The target is a molybdenum cofactor biosynthesis protein from Actinomycetota.

Target sequence: MRACVLTVSDGVFHGVREDGSGDLLAERATAAGFEVVDRAVVPDEVGAIMAHVVTWADTPDAPELVLVTGGTGFAPRDVTPEALAPVYDRRTPGIDEAMRAFSMRAKPHGMLSRGVSGIRGRTLILSFPGSPKACDELFGVVEPVLDHALKLLRSDPTEHL

Starting binder: HRSRRRRAILREARRIYRILSKIHEEFTEEFFELRRRLDEIDDDDEEAEELRRESSRALKFIVYFDRLLRILYRFIRRLEDDDDDDDD

Modelled complex:
Amino acid sequence: MRACVLTVSDGVFHGVREDGSGDLLAERATAAGFEVVDRAVVPDEVGAIMAHVVTWADTPDAPELVLVTGGTGFAPRDVTPEALAPVYDRRTPGIDEAMRAFSMRAKPHGMLSRGVSGIRGRTLILSFPGSPKACDELFGVVEPVLDHALKLLRSDPTEHL
Amino acid sequence: HRSRRRRAILREARRIYRILSKIHEEFTEEFFELRRRLDEIDDDDEEAEELRRESSRALKFIVYFDRLLRILYRFIRRLEDDDDDDDD
Repeated sequence: MRACVLTVSDGVFHGVREDGSGDLLAERATAAGFEVVDRAVVPDEVGAIMAHVVTWADTPDAPELVLVTGGTGFAPRDVTPEALAPVYDRRTPGIDEAMRAFSMRAKPHGMLSRGVSGIRGRTLILSFPGSPKACDELFGVVEPVLDHALKLLRSDPTEHL
Repeated sequence: HRSRRRRAILREARRIYRILSKIHEEFTEEFFELRRRLDEIDDDDEEAEELRRESSRALKFIVYFDRLLRILYRFIRRLEDDDDDDDD
């Protein structure tokens, strides 16, 4: 199965800092058995976020998985939820709830995450906070169900064990 | 001479980037306006199907102009990096 990684960060886009979160998500996806076929960095801008996710999801060889990191908080330029939600065919609120519940066990500030994940076409799009630590932990939360979820989304025969 | 020509090309590239960014922003604003109008009517309204088509079309332009901006951004960055390398 194939994955893409989108980093939403003004700092990374302008070269002010390294893409630690994007690197980590690519490493975790590879360790989970995905081929990471593309990566991109965009500024915290609605049009740029929408364009990259749609470009990946709307091709004949679309990846099964898109991992998006950044832009999920309360800062004025945090617009990832607003960019992603309108391009989904279906929302996946149970995934977002599991991620937020995990973060809240560590600290109450986890309730401030506005991340929204969803499905476009045959692609599952997961929205993560911007920190490498959060990406690592939250990938671990969703990883156990990814293979099954993506087989269902692709209409492949699956073993329900 | 070469430095002067490079700076002139860079200025024009940055000007074009700003123009394309405004166009990209206008299609983004149009997309969200169409989505707001769509939210105000019933899903089975005949007008809703037209609004969905128009918003999908605006989204295609958002994608197209974003691609142009990415290409131009990389061109601008390459010219800026070449100036830094010339200082060695």

All structures here, and every gain, loss or tie in binding, were computed rather than measured.

The first mutant was Asp66Met, on the binder's second helix, where the aspartate had rested against target Ala51 and hydrogen-bonded to target His52. When this swap went into the binder, predicted affinity fell. Methionine reached target Ala48, Ala51 and His52 but made no hydrogen bond, so the wider nonpolar contact probably couldn't repay the lost polar one. The starting design remained the current lead.

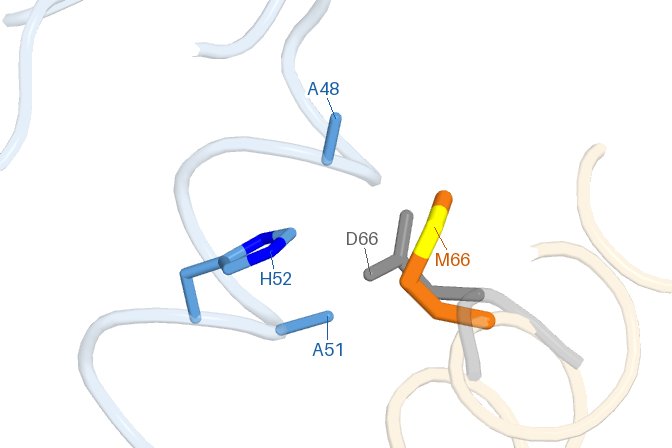
Asp66Met beside target Ala48, Ala51 and His52, with the old side chain in gray, the new one in orange and target residues in blue. In every panel, a dashed line is a polar contact in that particular model; the description keeps to bonds found in a majority of the models.

Next came Glu54Arg with Val63Ile, both on helix 2. Glu54 had no stable contact with the target, while Val63 sat against target Ala51 and Val54. The pair was worth a look because it severely impaired predicted binding, and it was dropped. No reliable bound arrangement emerged. Isoleucine's extra carbon may have crowded a snug spot, but the charge reversal at 54 could also have been responsible.

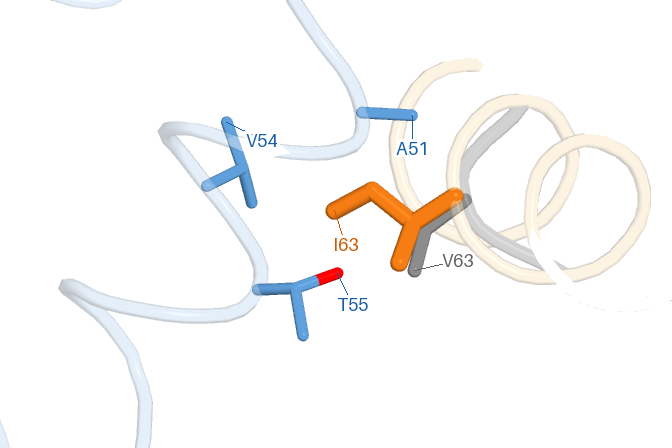
Val63Ile laid onto the earlier design's pose, with target Ala51, Val54 and Thr55.

Asp66Met was then combined with Phe31Met. Phe31, on helix 1, had lain against target Met50 and Pro86, and Asp66 against target Ala51 and His52. Once both methionines were in, the binder was predicted to bind far more loosely and could not be placed with confidence. Asp66Met alone had done less harm, which implicated Phe31Met in the extra damage. A flexible chain was probably a poor substitute for a broad, rigid ring. Neither swap was kept.

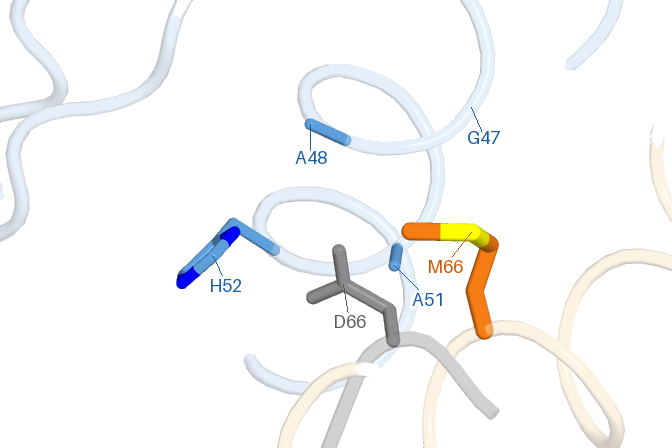
Asp66Met with target Gly47, Ala48, Ala51 and His52.

Phe31Arg with Tyr73Met replaced an aromatic on each helix: the ring against target Met50 and Pro86, and the ring against target Phe13. Taken together, the swaps appeared to strongly disfavor modelled binding and were discarded. There was no trustworthy complex to inspect. Putting a charge on a nonpolar patch is usually costly, so I would suspect the arginine, though this mutant couldn't separate the two.

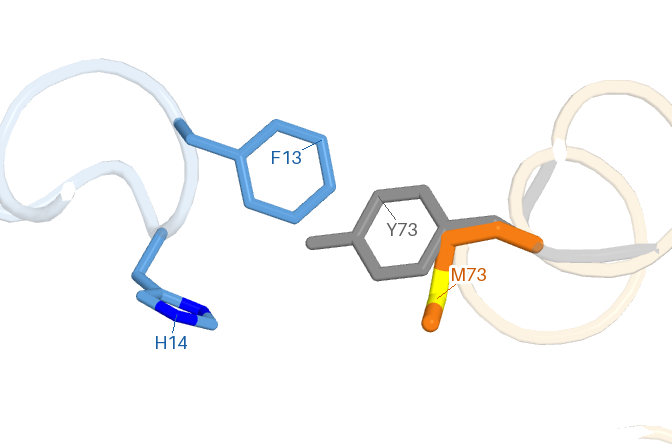
Tyr73Met superimposed on the earlier design's pose, near target Phe13 and His14.

Asp66Ser with Arg77Asp altered the hydrogen-bond partner of target His52 and a helix 2 arginine that grazed target His14. The result was a large loss in predicted affinity, leaving the current lead unchanged. Ser66 only brushed target Ala48 and Ala51, with no bond to His52, and Asp77 found no lasting partner. Serine was probably too short for the job, although reversing the charge at 77 may have contributed.

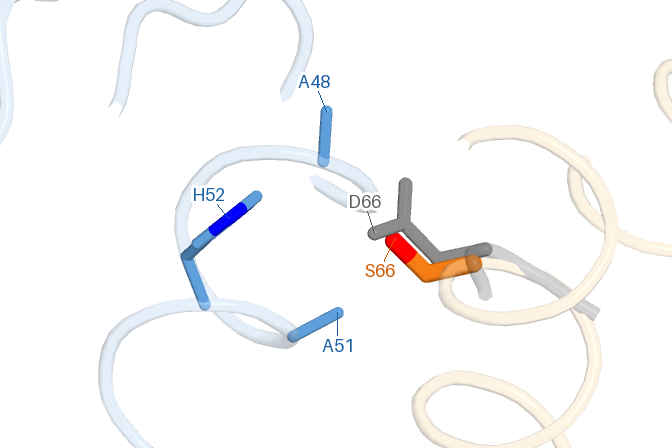
Asp66Ser with target Ala48, Ala51 and His52.

Another mutant paired Arg35Lys with Asp66His. Arg35, on helix 1, had skimmed target Pro86, and Asp66 had engaged target Ala51 and His52. With these swaps in the binder, predicted affinity rose. Lys35 still only skimmed Pro86, whereas His66 nestled against target Ala48, Ala51 and His52 and kept the hydrogen bond to His52. Histidine seemed to combine methionine's coverage with aspartate's polar link, though its effect wasn't isolated from the lysine's. Both swaps were carried forward in the current lead.

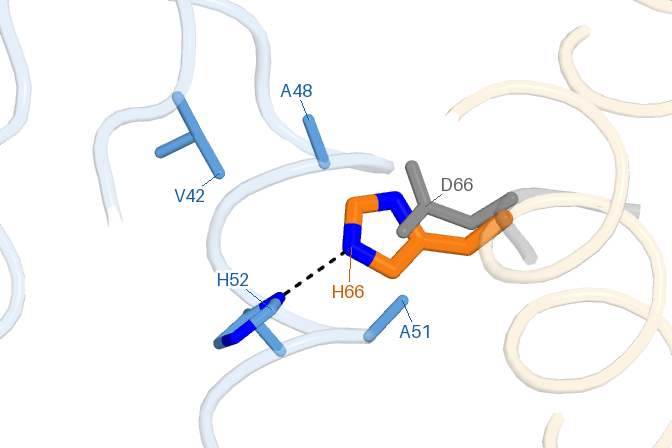
Asp66His among target Val42, Ala48, Ala51 and His52.

On that background came Ala48Gly and Tyr73His, both on helix 2. The binder's Ala48 had no regular target contact, while Tyr73 lay against target Phe13 and hydrogen-bonded to its backbone. Notably, the pair hardly moved predicted binding. His73 stayed against Phe13 without the hydrogen bond, Gly48 remained uninvolved, and binder Ile62 picked up target Ala51. Ring contact may have mattered more at 73 than the bond did. The current lead stood.

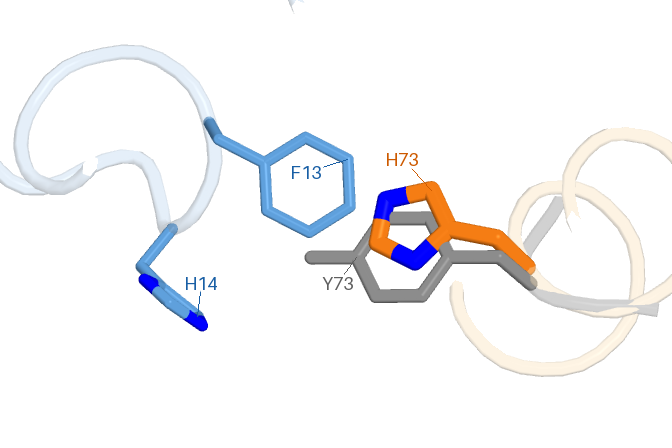
Tyr73His next to target Phe13 and His14.

Thr28Ala trimmed a helix 1 residue that only lightly touched target Val46 and Gly47. With alanine in place, the binder was expected to bind more loosely, so threonine stayed. Ala28 made the same faint contacts. Elsewhere, binder Phe31, Phe32 and Lys35 settled onto target Val87, Glu82 and Pro86 respectively, while His66 stopped packing against target His52. A small shift in seating was possible, but the contacts didn't clearly explain the loss.

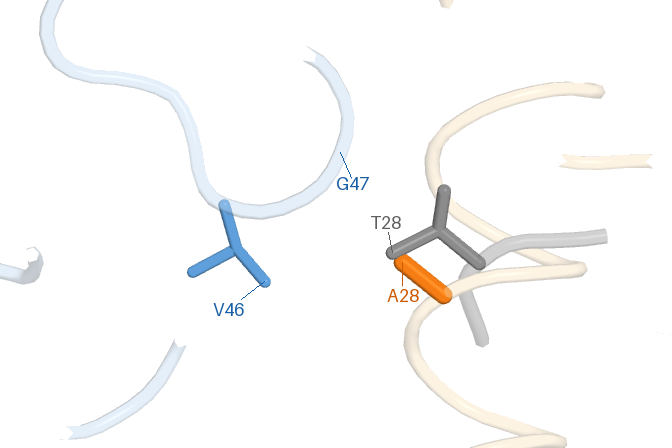
Thr28Ala with target Val46 and Gly47.

Leu69Lys changed a helix 2 residue that had no consistent contact with the target. Taken on its own, it appeared neutral for predicted binding and wasn't kept. The lysine just reached target Glu45. Opposite charges attract, but a glancing encounter in competition with water was probably worth little.

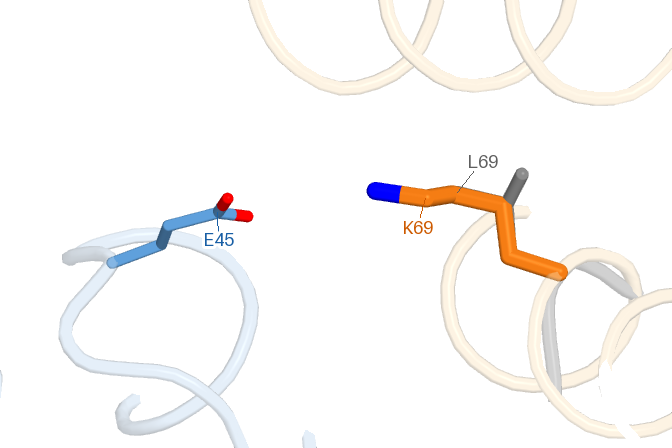
Leu69Lys near target Glu45.

Thr28Tyr and Lys35Glu were tried together on helix 1, where Thr28 had grazed target Val46 and Gly47 and Lys35 had grazed target Pro86. This mutant gave a steep loss in predicted affinity and was set aside. It had no convincing binding mode. Tyrosine may have been too bulky to fit between the helix and the target, and glutamate added negative charge near a surface that includes target Glu82. Either could have hurt.

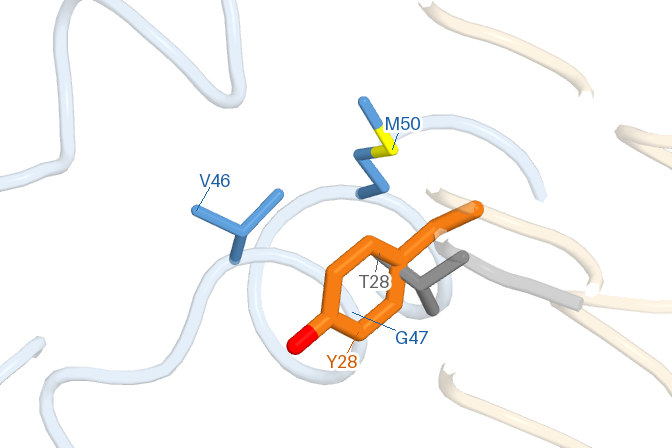
Thr28Tyr with target Val46, Gly47 and Met50.

Phe31Leu came with Arg77Lys, changing the ring on target Met50 and Pro86 and the arginine at the edge of target His14. When these went in, predicted affinity fell sharply, and the binder could no longer be positioned reliably. Both swaps were chemically conservative, and neither was tested alone. Still, the result echoed the other Phe31 replacements, suggesting that this site needed the ring's size and shape as well as its hydrophobicity. The current lead was retained.

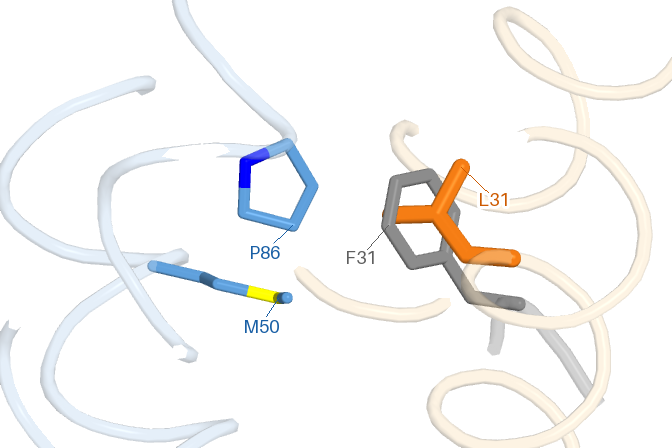
Phe31Leu beside target Met50 and Pro86.

Glu46Asp shortened an acidic residue on binder helix 2 that had no persistent target contact. It was instructive in that it left predicted binding about where it was. Aspartate didn't engage the target either, and the charge was preserved, so presumably little changed at the interface. The swap wasn't carried forward.

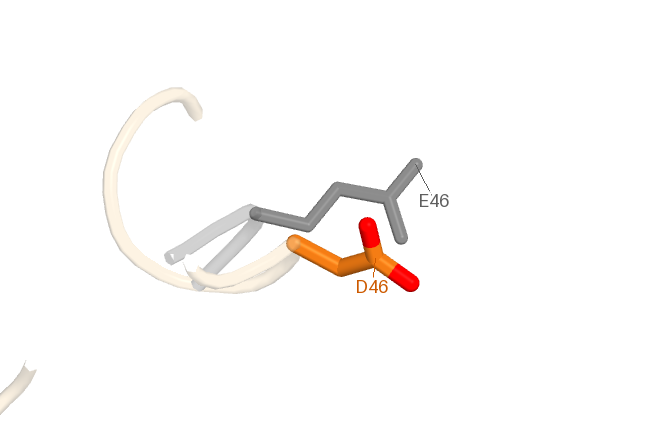
Glu46Asp on the binder, with no target residue close enough to be drawn.

Phe32Ile replaced a helix 1 ring that had spanned target Val46, Met50 and Pro86. Once isoleucine was in, the binder was predicted to bind more tightly. Ile32 leaned only on Met50, but binder Thr28, Phe31 and Lys35 gained packing against target Val46, Val87 and Pro86 respectively. On helix 2, Leu59 lost target Val87 and His66 lost its packing against target His52. The smaller side chain probably let helix 1 seat better, benefiting its neighbors. Phe32Ile joined the current lead.

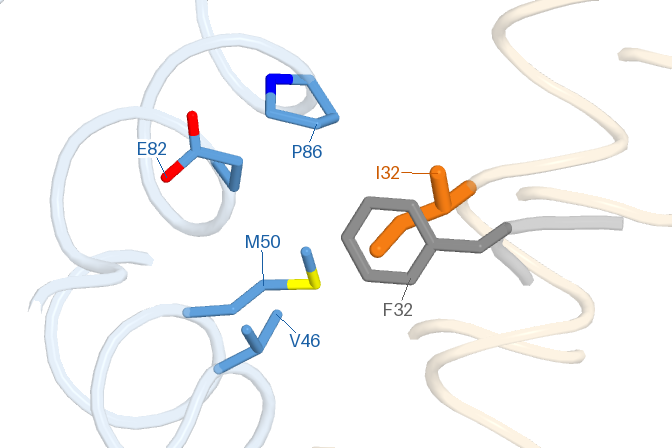
Phe32Ile among target Val46, Met50, Glu82 and Pro86.

Tyr73His then returned alongside Glu25Arg. Glu25, on helix 1, had no steady partner on the target. Tyr73 now hydrogen-bonded to target His14 as well as lying against target Phe13 and bonding to its backbone. Taken as a pair, the swaps looked neutral in the predictions and weren't kept. Arg25 stayed unengaged, His73 retained only the packing on Phe13, and His66 regained its packing on target His52. Again, the tyrosine's hydrogen bonds seemed dispensable so long as a ring remained.

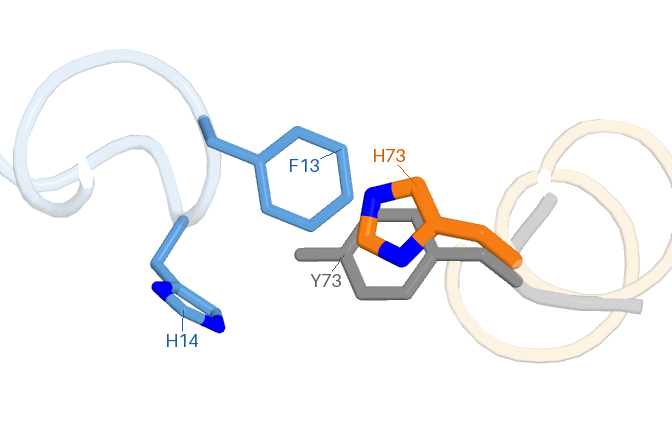
Tyr73His with target Phe13 and His14.

Thr28Phe enlarged a residue that by now fitted against target Val46 and Gly47. The outcome was a loss in predicted affinity, so threonine was retained. Phe28 contacted target Val46 and Met50, while binder Ile32 moved from Met50 to target Pro86, Lys35 lost its hold on Pro86, and Ile62 gained Met50. The ring apparently displaced its neighbors from their partners. Together with the alanine result, this suggested a narrow size preference at 28.

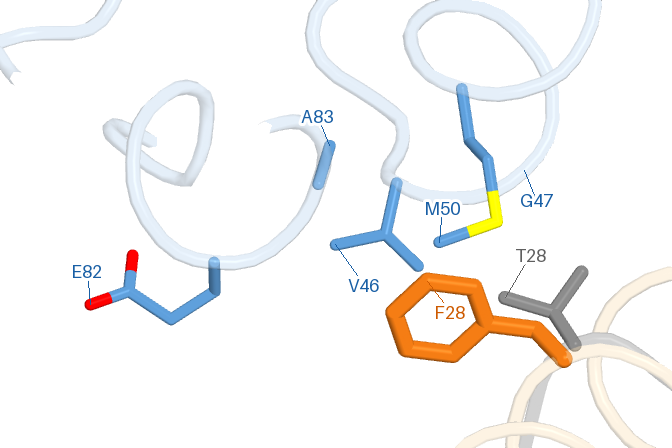
Thr28Phe among target Val46, Gly47, Met50, Glu82 and Ala83.

His24Gln was paired with Arg67Ala. His24, on helix 1, had covered target Gly47, and Arg67, on helix 2, had no dependable target contact. When both went into the binder, predicted affinity held, and the current lead stayed. Gln24 still covered Gly47 and Ala67 remained unengaged, while binder His66 gained packing on target His52 and Ile62 lost target Ala51. Glutamine was probably close enough to histidine in size to do the same job.

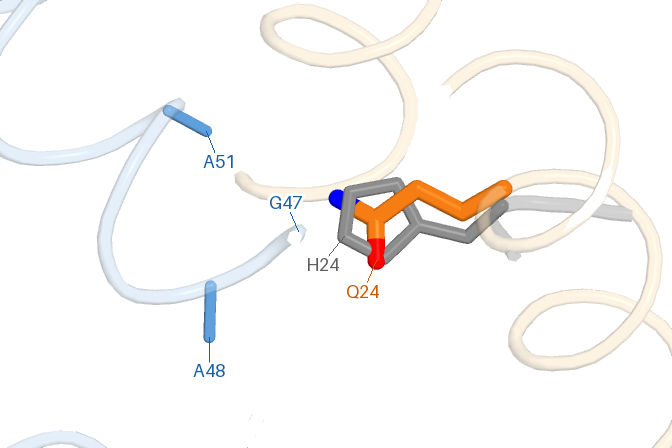
His24Gln near target Gly47, Ala48 and Ala51.

Thr28Asn with Ile32Gln put amides on helix 1, where Thr28 had met target Val46 and Gly47 and Ile32 had met target Met50. This mutant deserved a look because it greatly weakened predicted binding. Asn28 kept only Val46, and Gln32 left Met50 to hydrogen-bond to the backbone of target Glu82. Binder Lys35 gained a bond to the backbone of target Pro86, but Arg70 and Tyr73 lost theirs to the target's Val41 backbone and His14, respectively. The new bonds probably didn't compensate for lost nonpolar packing and a disturbed helix 2. Neither swap could be blamed alone, and both were dropped.

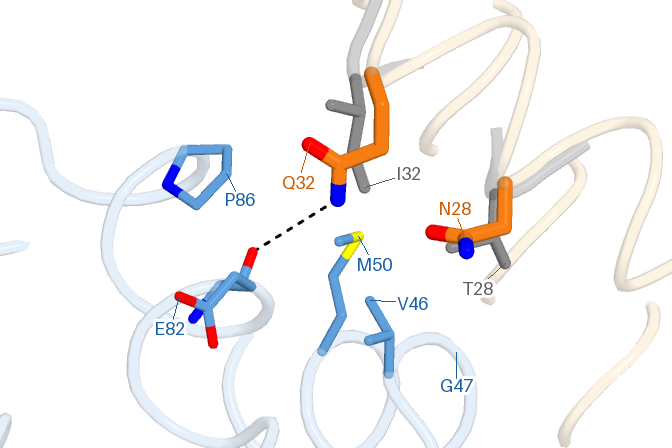
Ile32Gln and Thr28Asn with target Val46, Gly47, Met50, Glu82 and Pro86.

The best design overall carried Phe32Ile, Arg35Lys and Asp66His. It was predicted to bind far better than the starting binder, with a confidently modelled interface.

Final binder: HRSRRRRAILREARRIYRILSKIHEEFTEEFIELKRRLDEIDDDDEEAEELRRESSRALKFIVYFHRLLRILYRFIRRLEDDDDDDDD

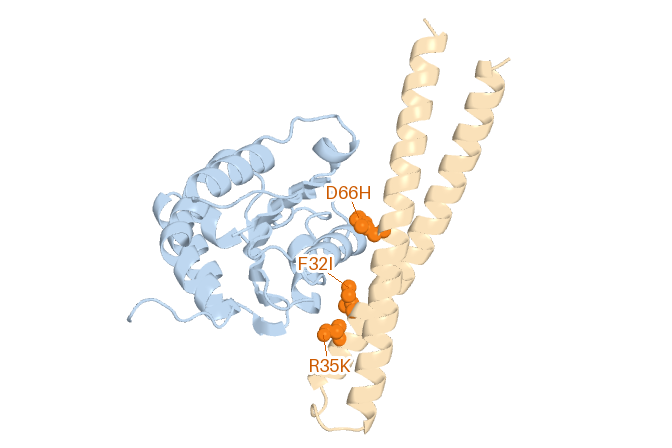
The whole final complex, with the target in pale blue, the binder in pale orange and the side chains changed by Phe32Ile, Arg35Lys and Asp66His as orange spheres.

For this target, the predictions favored a closely fitted, mostly nonpolar interface with hydrogen bonds toward one end. On binder helix 1, that meant phenylalanine at 31 over target Met50, Pro86 and Val87, a compact hydrophobic residue at 32 against Met50, and threonine at 28 against target Val46 and Gly47, with Lys35 resting on Pro86. On helix 2, Leu59, Ile62 and Val63 covered the target's Met50, Ala51 and Val54 patch. Position 66 did best with a side chain that could both pack and hydrogen-bond to target His52. Arg70 linked to the target's Val41 backbone, and either tyrosine or histidine at 73 served against target Phe13.

The predictions argued against shrinking or enlarging Thr28 and against giving up the hydrogen bond at 66. On the less certain evidence of paired swaps, they also disfavored replacing Phe31 or putting amides at 28 and 32. Extra contacts at a single residue were a poor guide, since what seemed to count was how well each side chain let the rest of the binder sit.